Designing a nanobody against a bacterial protein with a putative pyridoxamine 5'-phosphate oxidase domain

The target is a bacterial protein annotated as containing a putative pyridoxamine 5'-phosphate oxidase domain. The site spans strands and loops that mix hydrophobic and charged side chains.

Target sequence: MASPSDRFRQIISYALVTGRDAHGKPTLGAVTSARARVQPSRRLIRDAGGNEHLASHVIYTDAPLTLLHRLWLPGEDTSDFNRARRPVAVDELVDGAGMVRFRKVWL

Starting nanobody: EVQLVESGGRLVRTGGSLRLSCAASGRTFRIKEMGWFRQAPGKEREVVAAIQWRSPITWHADFVKGRFTISRDNAKNTVYLQMNSLKPEDTAVYYCAAVAELPDSSELEDYWGQGTQVTVSS

Predicted structure:
């Protein structure tokens, strides 16, 4: 059957936080593009520590996103670091053999 | 605030094994996720593995799957990276990082250690 990545027809951009500048703001590494499926969401999600977050988007992607990444939605200006978004949660989705198939990223 | 101190980096031979440790101190009860990153000279820093602090969920980069394993000991506020089958390409400074909530806020902040050097010889 078609793989989940066959539905990743949008492009997101992301960068890793690499440190802080002199004003305490995060610095970002190189911007990378990845295929993704981006959907609006208003779902309340719960992380492993029991904290609740109201997600605005859910993103499906093969990109190796973690909470230490920032990302831009399709069409956003990647030179605008103020618009870069921090994931609130990242889940792994696995196949029947337990292998990671893709990431589900909540914003 | 959270402070992170890595240890365990050293020179090892190709095919060898090494365990890195990262001890967290300070407001550690606010930690949500920790991870290992690496940066070779002239290259961008890249994520190696990450672990959620209050669940068994882990993540490993494809280039280390089957060779590296992240783990944690919450009682010691410590995260580990077990590195097996080391290759010269694994030579890098390895950084520990943590994501934690700020005091009196639901906002998240990133904390980094100073890094520990791993060198893999032929």
């Amino acid at each position: 059957m078609a793989s989940p990545s066959d539905r990743f027809r949008q492009i997101i951009s992301y960068a890793l936080v690499t440190g802080r500048d002199a004003h305490g703001k995060p610095t970002l590494g190189a911007v990378t593009s990845a295929r993704a499926r981006v959907q609006p969401s208003r779902r309340l999600i719960r992380d492993a520590g029991g904290n609740e977050h109201l997600a605005s988007h859910v993103i499906y992607t093969d990109a190796p996103l973690t909470l230490l990444h920032r990302l831009w939605l399709p069409g956003e200006d990647t030179s605008d670091f103020n618009r870069a978004r921090r994931p609130v949660a990242v889940d792994e989705l696995v196949d029947g053999a337990g292998m990671v198939r893709f990431r589900k990223v909540w914003l | 605030e959270v402070q992170l101190v890595e240890s365990g980096g050293r020179l090892v031979r190709t095919g060898g094994s090494l365990r890195l440790s990262c001890a967290a101190s300070g407001r550690t009860f606010r930690i949500k996720e920790m991870g290992w990153f690496r940066q070779a000279p002239g290259k961008e820093r890249e994520v190696v593995a990450a672990i959620q602090w209050r669940s068994p969920i882990t993540w490993h980069a494809d280039f280390v799957k089957g060779r590296f394993t992240i783990s944690r000991d919450n009682a010691k506020n410590t995260v580990y990276l077990q590195m097996n089958s080391l290759k010269p390409e694994d030579t890098a400074v390895y950084y520990c990082a943590a994501v934690a909530e700020l005091p009196d806020s639901s906002e998240l902040e990133d904390y980094w250690g100073q890094g520990t050097q791993v060198t893999v010889s032929s």

Numbering runs sequentially along each chain. The target's site includes P64, L67 and L68, the stretch from D47 to N51, and the arginines R20, R70, R86 and R103. All structures and binding changes here come from a model's predictions, and none is measured. Mutations are always in the binder, and each mutant is made from and compared with the working design, the best so far.

Problem: Would V to M at position 99 and D to H at position 110 help or hurt the interaction?

Solution: Hurt, and badly, the model predicts. In CDR3, V99 rests against target L67 and L68, while D110 forms salt bridges with target R70 and R86. The mutant cannot be placed reliably, so lost charge pairing is only a possible cause.

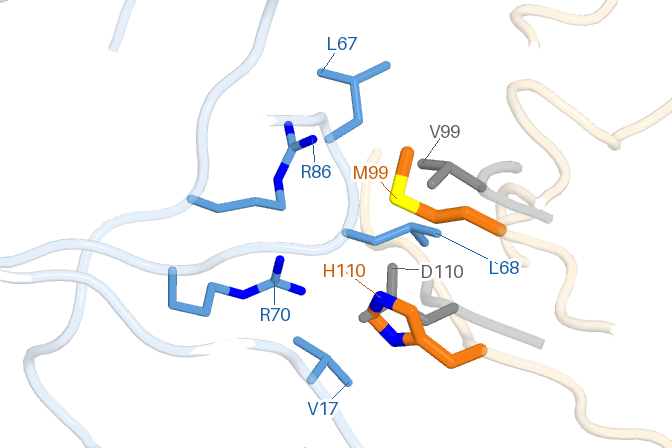
V to M at position 99 and D to H at position 110 near target L67, L68, R70 and R86, with old side chains gray, new ones orange and target residues blue. The close-ups each come from a single predicted structure, whose polar contacts are dashed; only those that persist from model to model count as bonds in the text.

Problem: Suppose E to M at position 33, E to W at position 109 and D to Q at position 110 are introduced. What happens to binding?

Solution: It is predicted to weaken sharply. Three acids disappear, two of them partners of target arginines. With no dependable model of the complex, the new contacts are unknown.

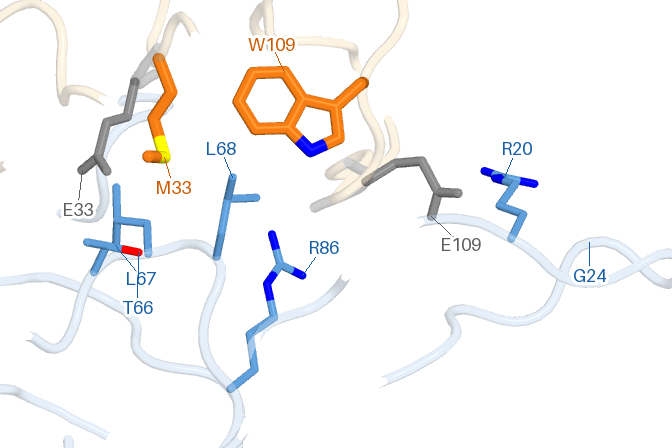
E to M at position 33 and E to W at position 109, near target L67 and R20.

Problem: Do V to I at position 99, L to D at position 108 and E to K at position 109 improve on the working design?

Solution: No, predicted binding is on a par. I99 keeps valine's hydrophobic contacts, but D108 and K109 only graze target R86 and R20, and binder D110 loses both salt bridges. The contacts do not explain why this costs so little.

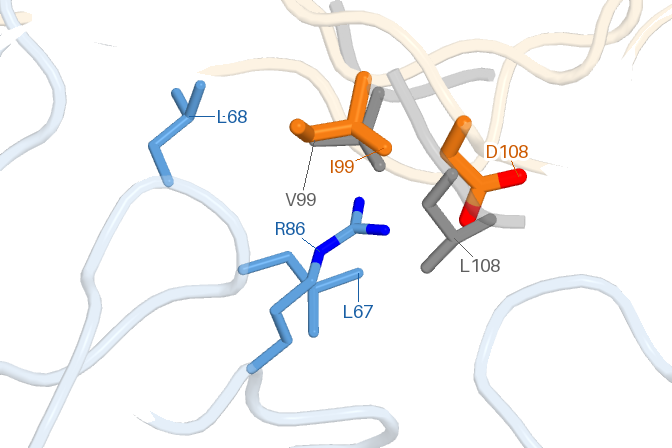
V to I at position 99 and L to D at position 108, near target L67, L68 and R86.

Problem: Would T to I at position 58 and A to V at position 97 help or hurt?

Solution: Neither, really, in the prediction. V97 meets target L68 as alanine does, and position 58 stays at the fringe. The starting nanobody remains the working design.

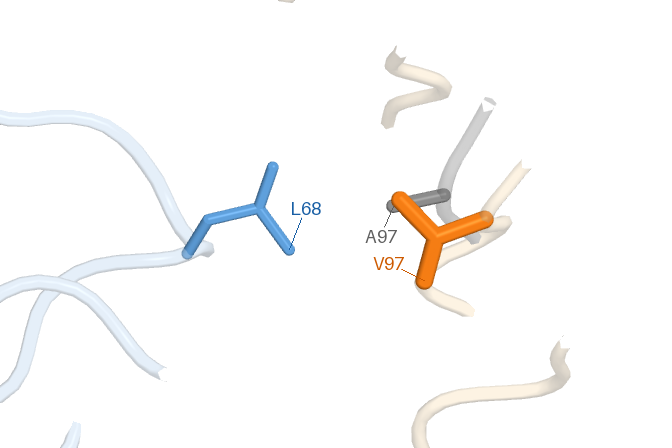
A to V at position 97, beside target L68.

Problem: Suppose the binder takes T to H at position 58, W to L at position 59 and E to N at position 101. What happens?

Solution: Predicted binding improves greatly, and this becomes the working design. H58 gains a backbone hydrogen bond to target R103, the smaller L59 still lies against target P64 and R103, and N101 retains the hydrogen bond to target N51. Leucine may fit more easily, but no mutation can take sole credit.

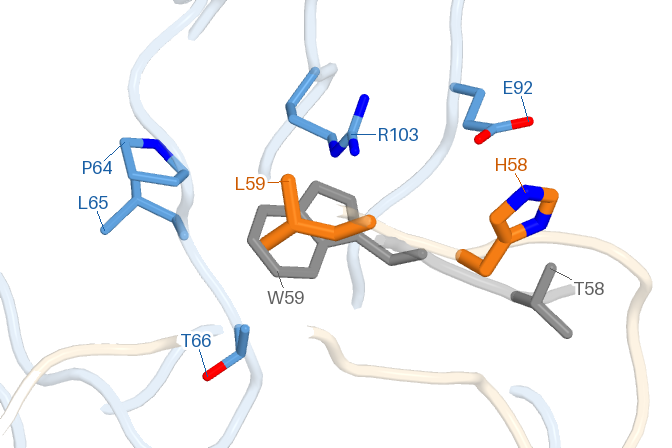
W to L at position 59 and T to H at position 58, near target P64 and R103.

Problem: Does reverting L to W at position 59 and N to E at position 101 improve binding?

Solution: No, predicted binding declines. W59 reaches more of the target, including T66 and E92, yet binder H58 loses its hydrogen bond. This suggests that L59, N101 or both contribute to the earlier gain.

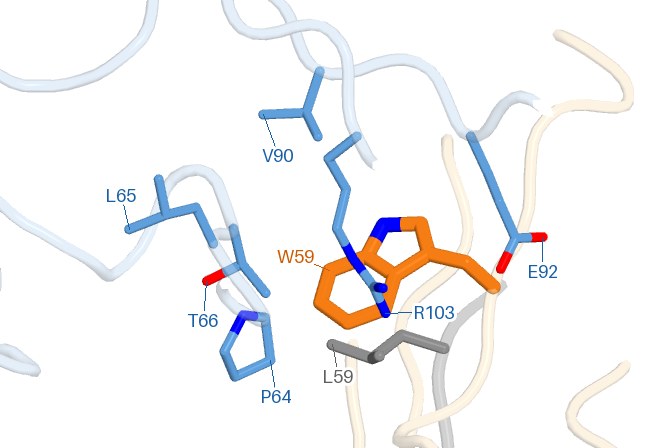
L to W at position 59, near target P64, T66, E92 and R103.

Problem: Would I to T at position 57 and H to T at position 58 help or hurt?

Solution: Help, the model predicts, and both carry forward. Position 57 eases off target D91 and E92, and position 58 gives up its bond to target R103. Elsewhere, binder V47 and A50 now meet target T66, and binder Q52 meets target A48, so the neighbouring surface may settle better.

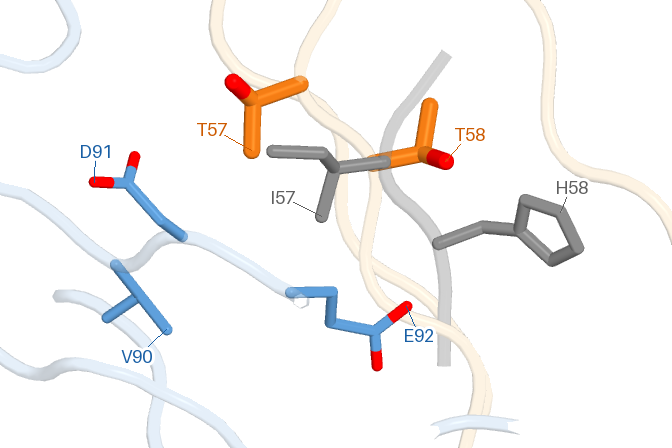
I to T at position 57 and H to T at position 58, near target V90, D91 and E92.

Problem: Suppose R to H at position 54, L to I at position 59 and D to F at position 110 are introduced. How does binding respond?

Solution: It is expected to weaken. H54 loses a backbone hydrogen bond with target A48, while I59 stays against target P64. F110 spreads over target V17, G19, R20, P26 and L68, but its uncharged ring cannot form aspartate's salt bridges.

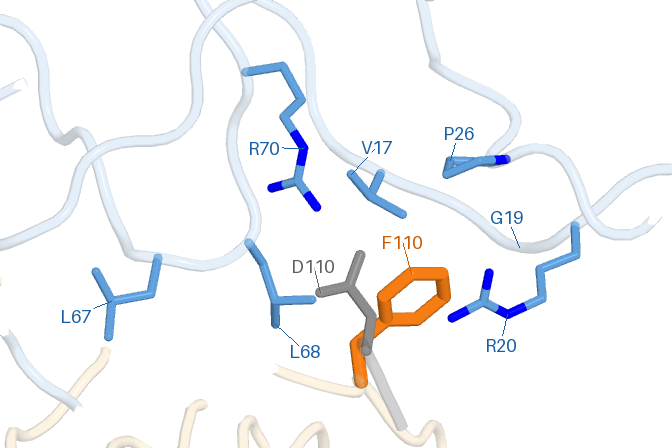
D to F at position 110, near target V17, R20, P26 and L68.

Problem: Is binding better with L to F at position 59, L to Q at position 108 and D to E at position 110?

Solution: No, computed binding declines. F59 still meets target P64, but Q108 loses the backbone hydrogen bond to target R86. The longer E110 pairs with target R20 and R70 instead of R70 and R86, so a looser hold on R86 may contribute.

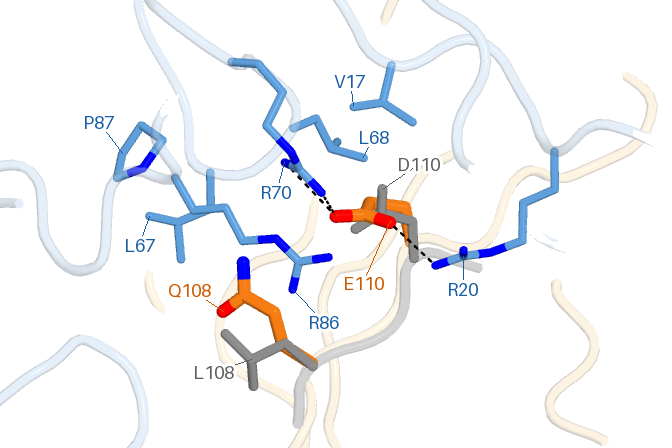
D to E at position 110 and L to Q at position 108, near target R20, R70 and R86.

Problem: Would R to K at position 54 and P to D at position 103 help or hurt?

Solution: Help, by prediction, and both join the working design. K54 keeps the backbone bond with target A48 and extends its contact from G49 to G50, while binder K32 gains a hydrogen bond to target N51. Lysine may suit this glycine-rich turn, though D103, with no stable contact, could act indirectly.

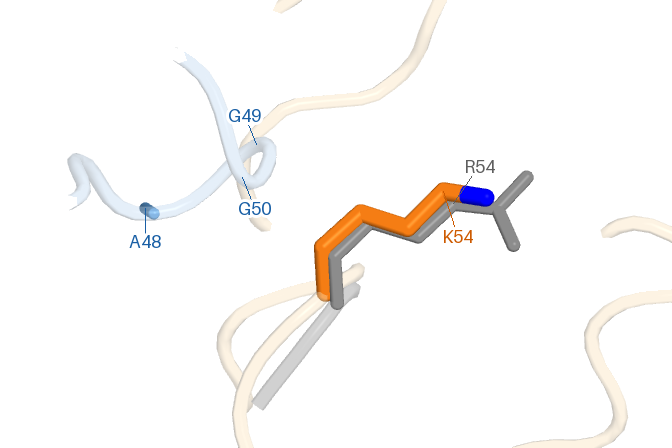
R to K at position 54, beside target A48, G49 and G50.

Problem: Suppose the binder takes L to I at position 59 and D to E at position 110. What follows?

Solution: Binding is predicted to weaken. I59 trades target R103 for E92. E110 adds a salt bridge to target R20, but binder K32 loses its links to target D47 and N51. A local gain can come with losses elsewhere.

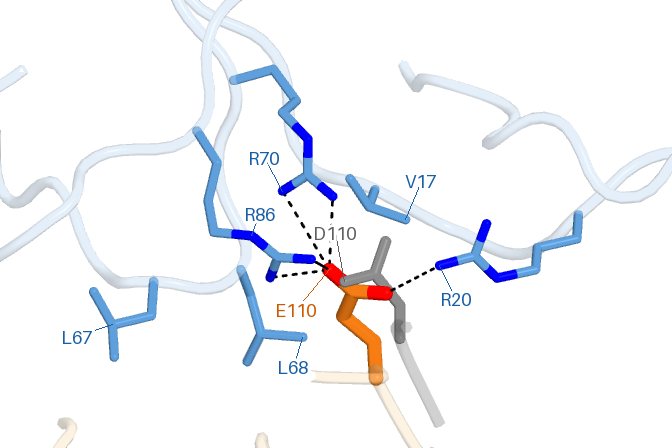
D to E at position 110, near target R20, R70 and R86.

Problem: Do K to Q at position 32 and K to Y at position 54 improve on the working design?

Solution: No, modelled binding declines. Neutral Q32 offers target D47 a hydrogen bond in place of a salt bridge, and binder W53 and Y54 both lose their backbone bonds with target A48. Either change could be responsible.

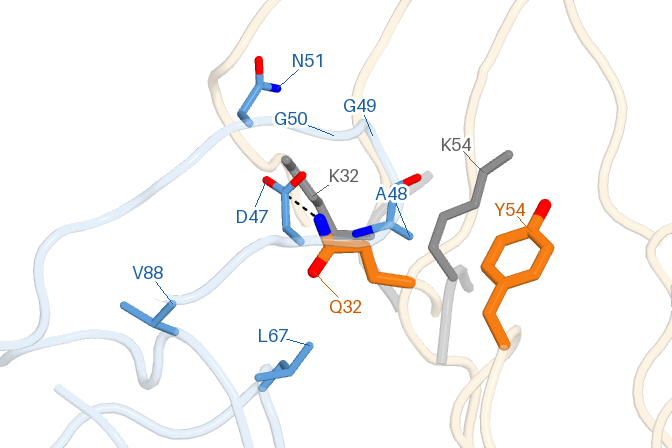
K to Q at position 32 and K to Y at position 54, near target D47 through N51.

Problem: Would E to W at position 33 and L to D at position 108 help or hurt?

Solution: Hurt, the model predicts. W33 reaches target L68 but lacks glutamate's hydrogen bond to the backbone of target L67. D108 keeps the backbone bond to target R86 while losing leucine's packing against it.

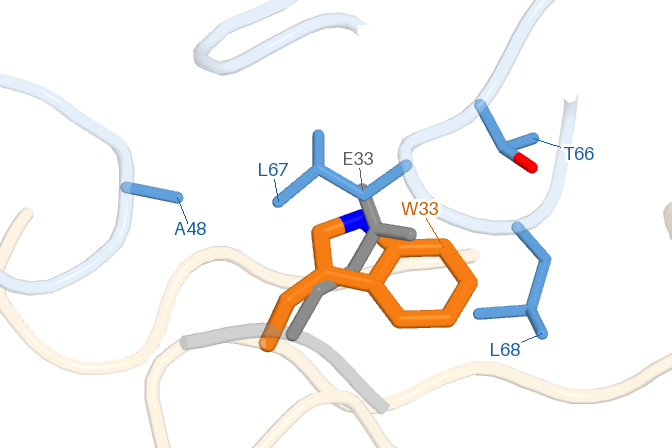
E to W at position 33, near target T66, L67 and L68.

Problem: Suppose E to L at position 33, S to T at position 55 and D to N at position 110 are introduced. What happens?

Solution: Predicted binding falls steeply. L33 retains only a nonpolar contact with target L67, and T55 makes no lasting contact. N110 resembles aspartate in shape but cannot form salt bridges with target R70 and R86, a plausible part of the loss.

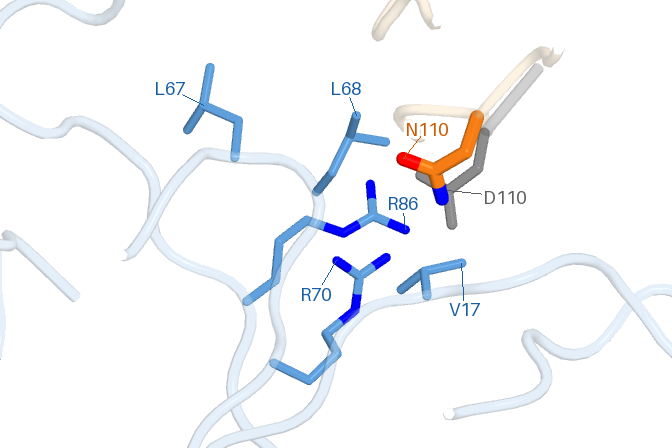
D to N at position 110, near target L68, R70 and R86.

Problem: Is binding better with E to G at position 33 and A to G at position 97?

Solution: No, predicted binding is about level, and the working design stands. The glycines only brush target L67 and L68, while binder Q52 and D110 gain packing against target V90 and V17. The two removed side chains appear dispensable here.

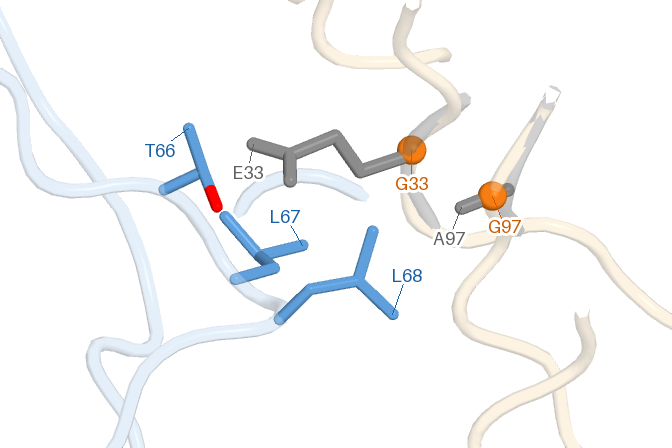
E to G at position 33 and A to G at position 97, near target T66, L67 and L68.

Problem: Would K to Y at position 54 and L to D at position 59 help or hurt?

Solution: Hurt, according to the model. D59 forms a salt bridge with target R103 but leaves P64, and Y54 loses the backbone bond with target A48. The binder shifts, and its framework gives up contacts with target A30 and L16.

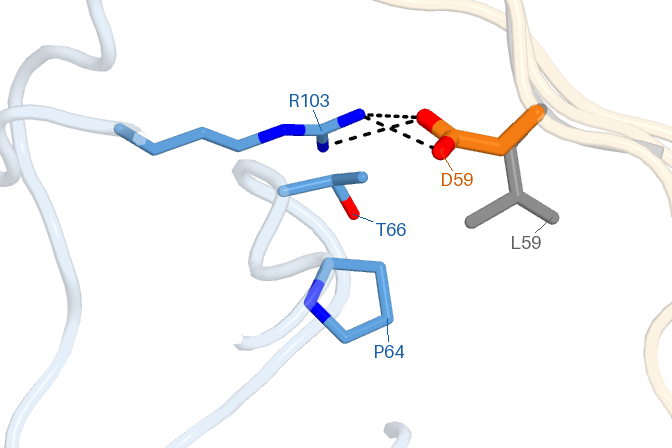
L to D at position 59 near target P64, T66 and R103, with the old binder laid onto the new pose.

Problem: Suppose the binder takes E to T at position 33 and Q to M at position 52. How does it fare?

Solution: Binding is expected to weaken greatly. Hydrogen bonds to the target backbone at L67 and V90 vanish, as do binder K32's links to target D47 and N51. Since glycine is tolerated at position 33, losing Q52 is the likelier cause, though threonine may bring its own penalty.

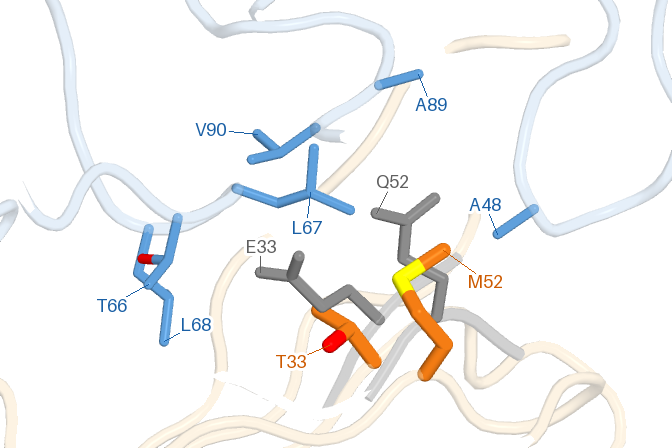
E to T at position 33 and Q to M at position 52, near target A48, L67 and V90.

Problem: Do K to N at position 54 and L to W at position 59 improve binding?

Solution: No, predicted binding declines sharply. W59 covers the same target residues as leucine, but N54 lets go of the target's A48 to G50 turn. Binder K32 again loses target D47 and N51, suggesting that this whole edge loosens.

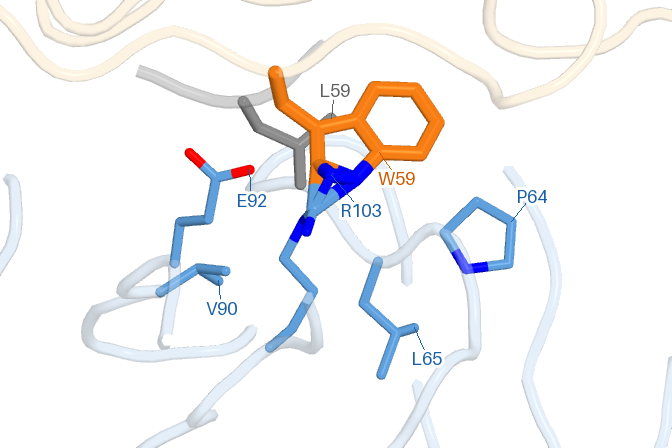
L to W at position 59, near target P64 and R103.

Problem: Would T to I at position 57 and L to R at position 59 help or hurt?

Solution: Hurt, in the prediction. I57 remains peripheral. R59 hydrogen-bonds to the backbone of target L65 and touches V90, but leaves target P64 and R103, perhaps because the two arginines repel.

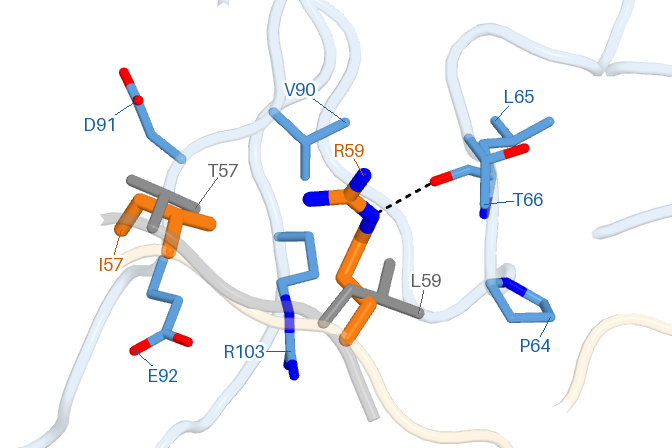
L to R at position 59 and T to I at position 57, near target P64, L65, V90 and R103.

The best design overall carries R to K at position 54, I to T at position 57, W to L at position 59, E to N at position 101 and P to D at position 103. Its interface is confidently modelled, and it is predicted to bind far better than the start.

Final sequence: EVQLVESGGRLVRTGGSLRLSCAASGRTFRIKEMGWFRQAPGKEREVVAAIQWKSPTTLHADFVKGRFTISRDNAKNTVYLQMNSLKPEDTAVYYCAAVANLDDSSELEDYWGQGTQVTVSS

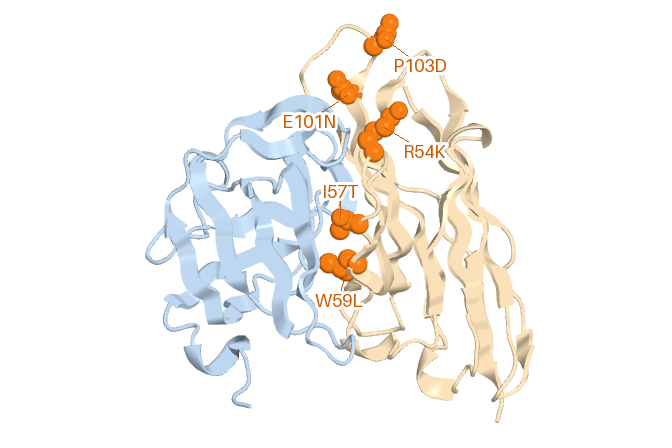
The final complex, with the target pale blue, the binder pale orange and the changed side chains as orange spheres.

The predictions favor a hydrophobic centre with polar anchors around it. Binder F37, V99 and W112 together cover target L16, L67 and L68. On one side, the favored binder has a positive K32 for target D47, a polar Q52 for the backbone of target V90, and K54 along target A48 to G50. It places leucine at position 59 against target P64 and R103, with threonines at positions 57 and 58. On the other side, it has L108 against target R86 and the short acid D110 by target R70 and R86. Every mutant replacing D110 fares worse, although one that keeps it tolerates losing its salt bridges.

The predictions argue against aromatic, charged or beta-branched residues at position 59, and against trading backbone hydrogen bonds around target A48 for bulk. Positions 97 and 109 seem more forgiving, while position 33 accepts only glycine among the replacements tried. Because every mutant combines mutations, each of these preferences remains an inference.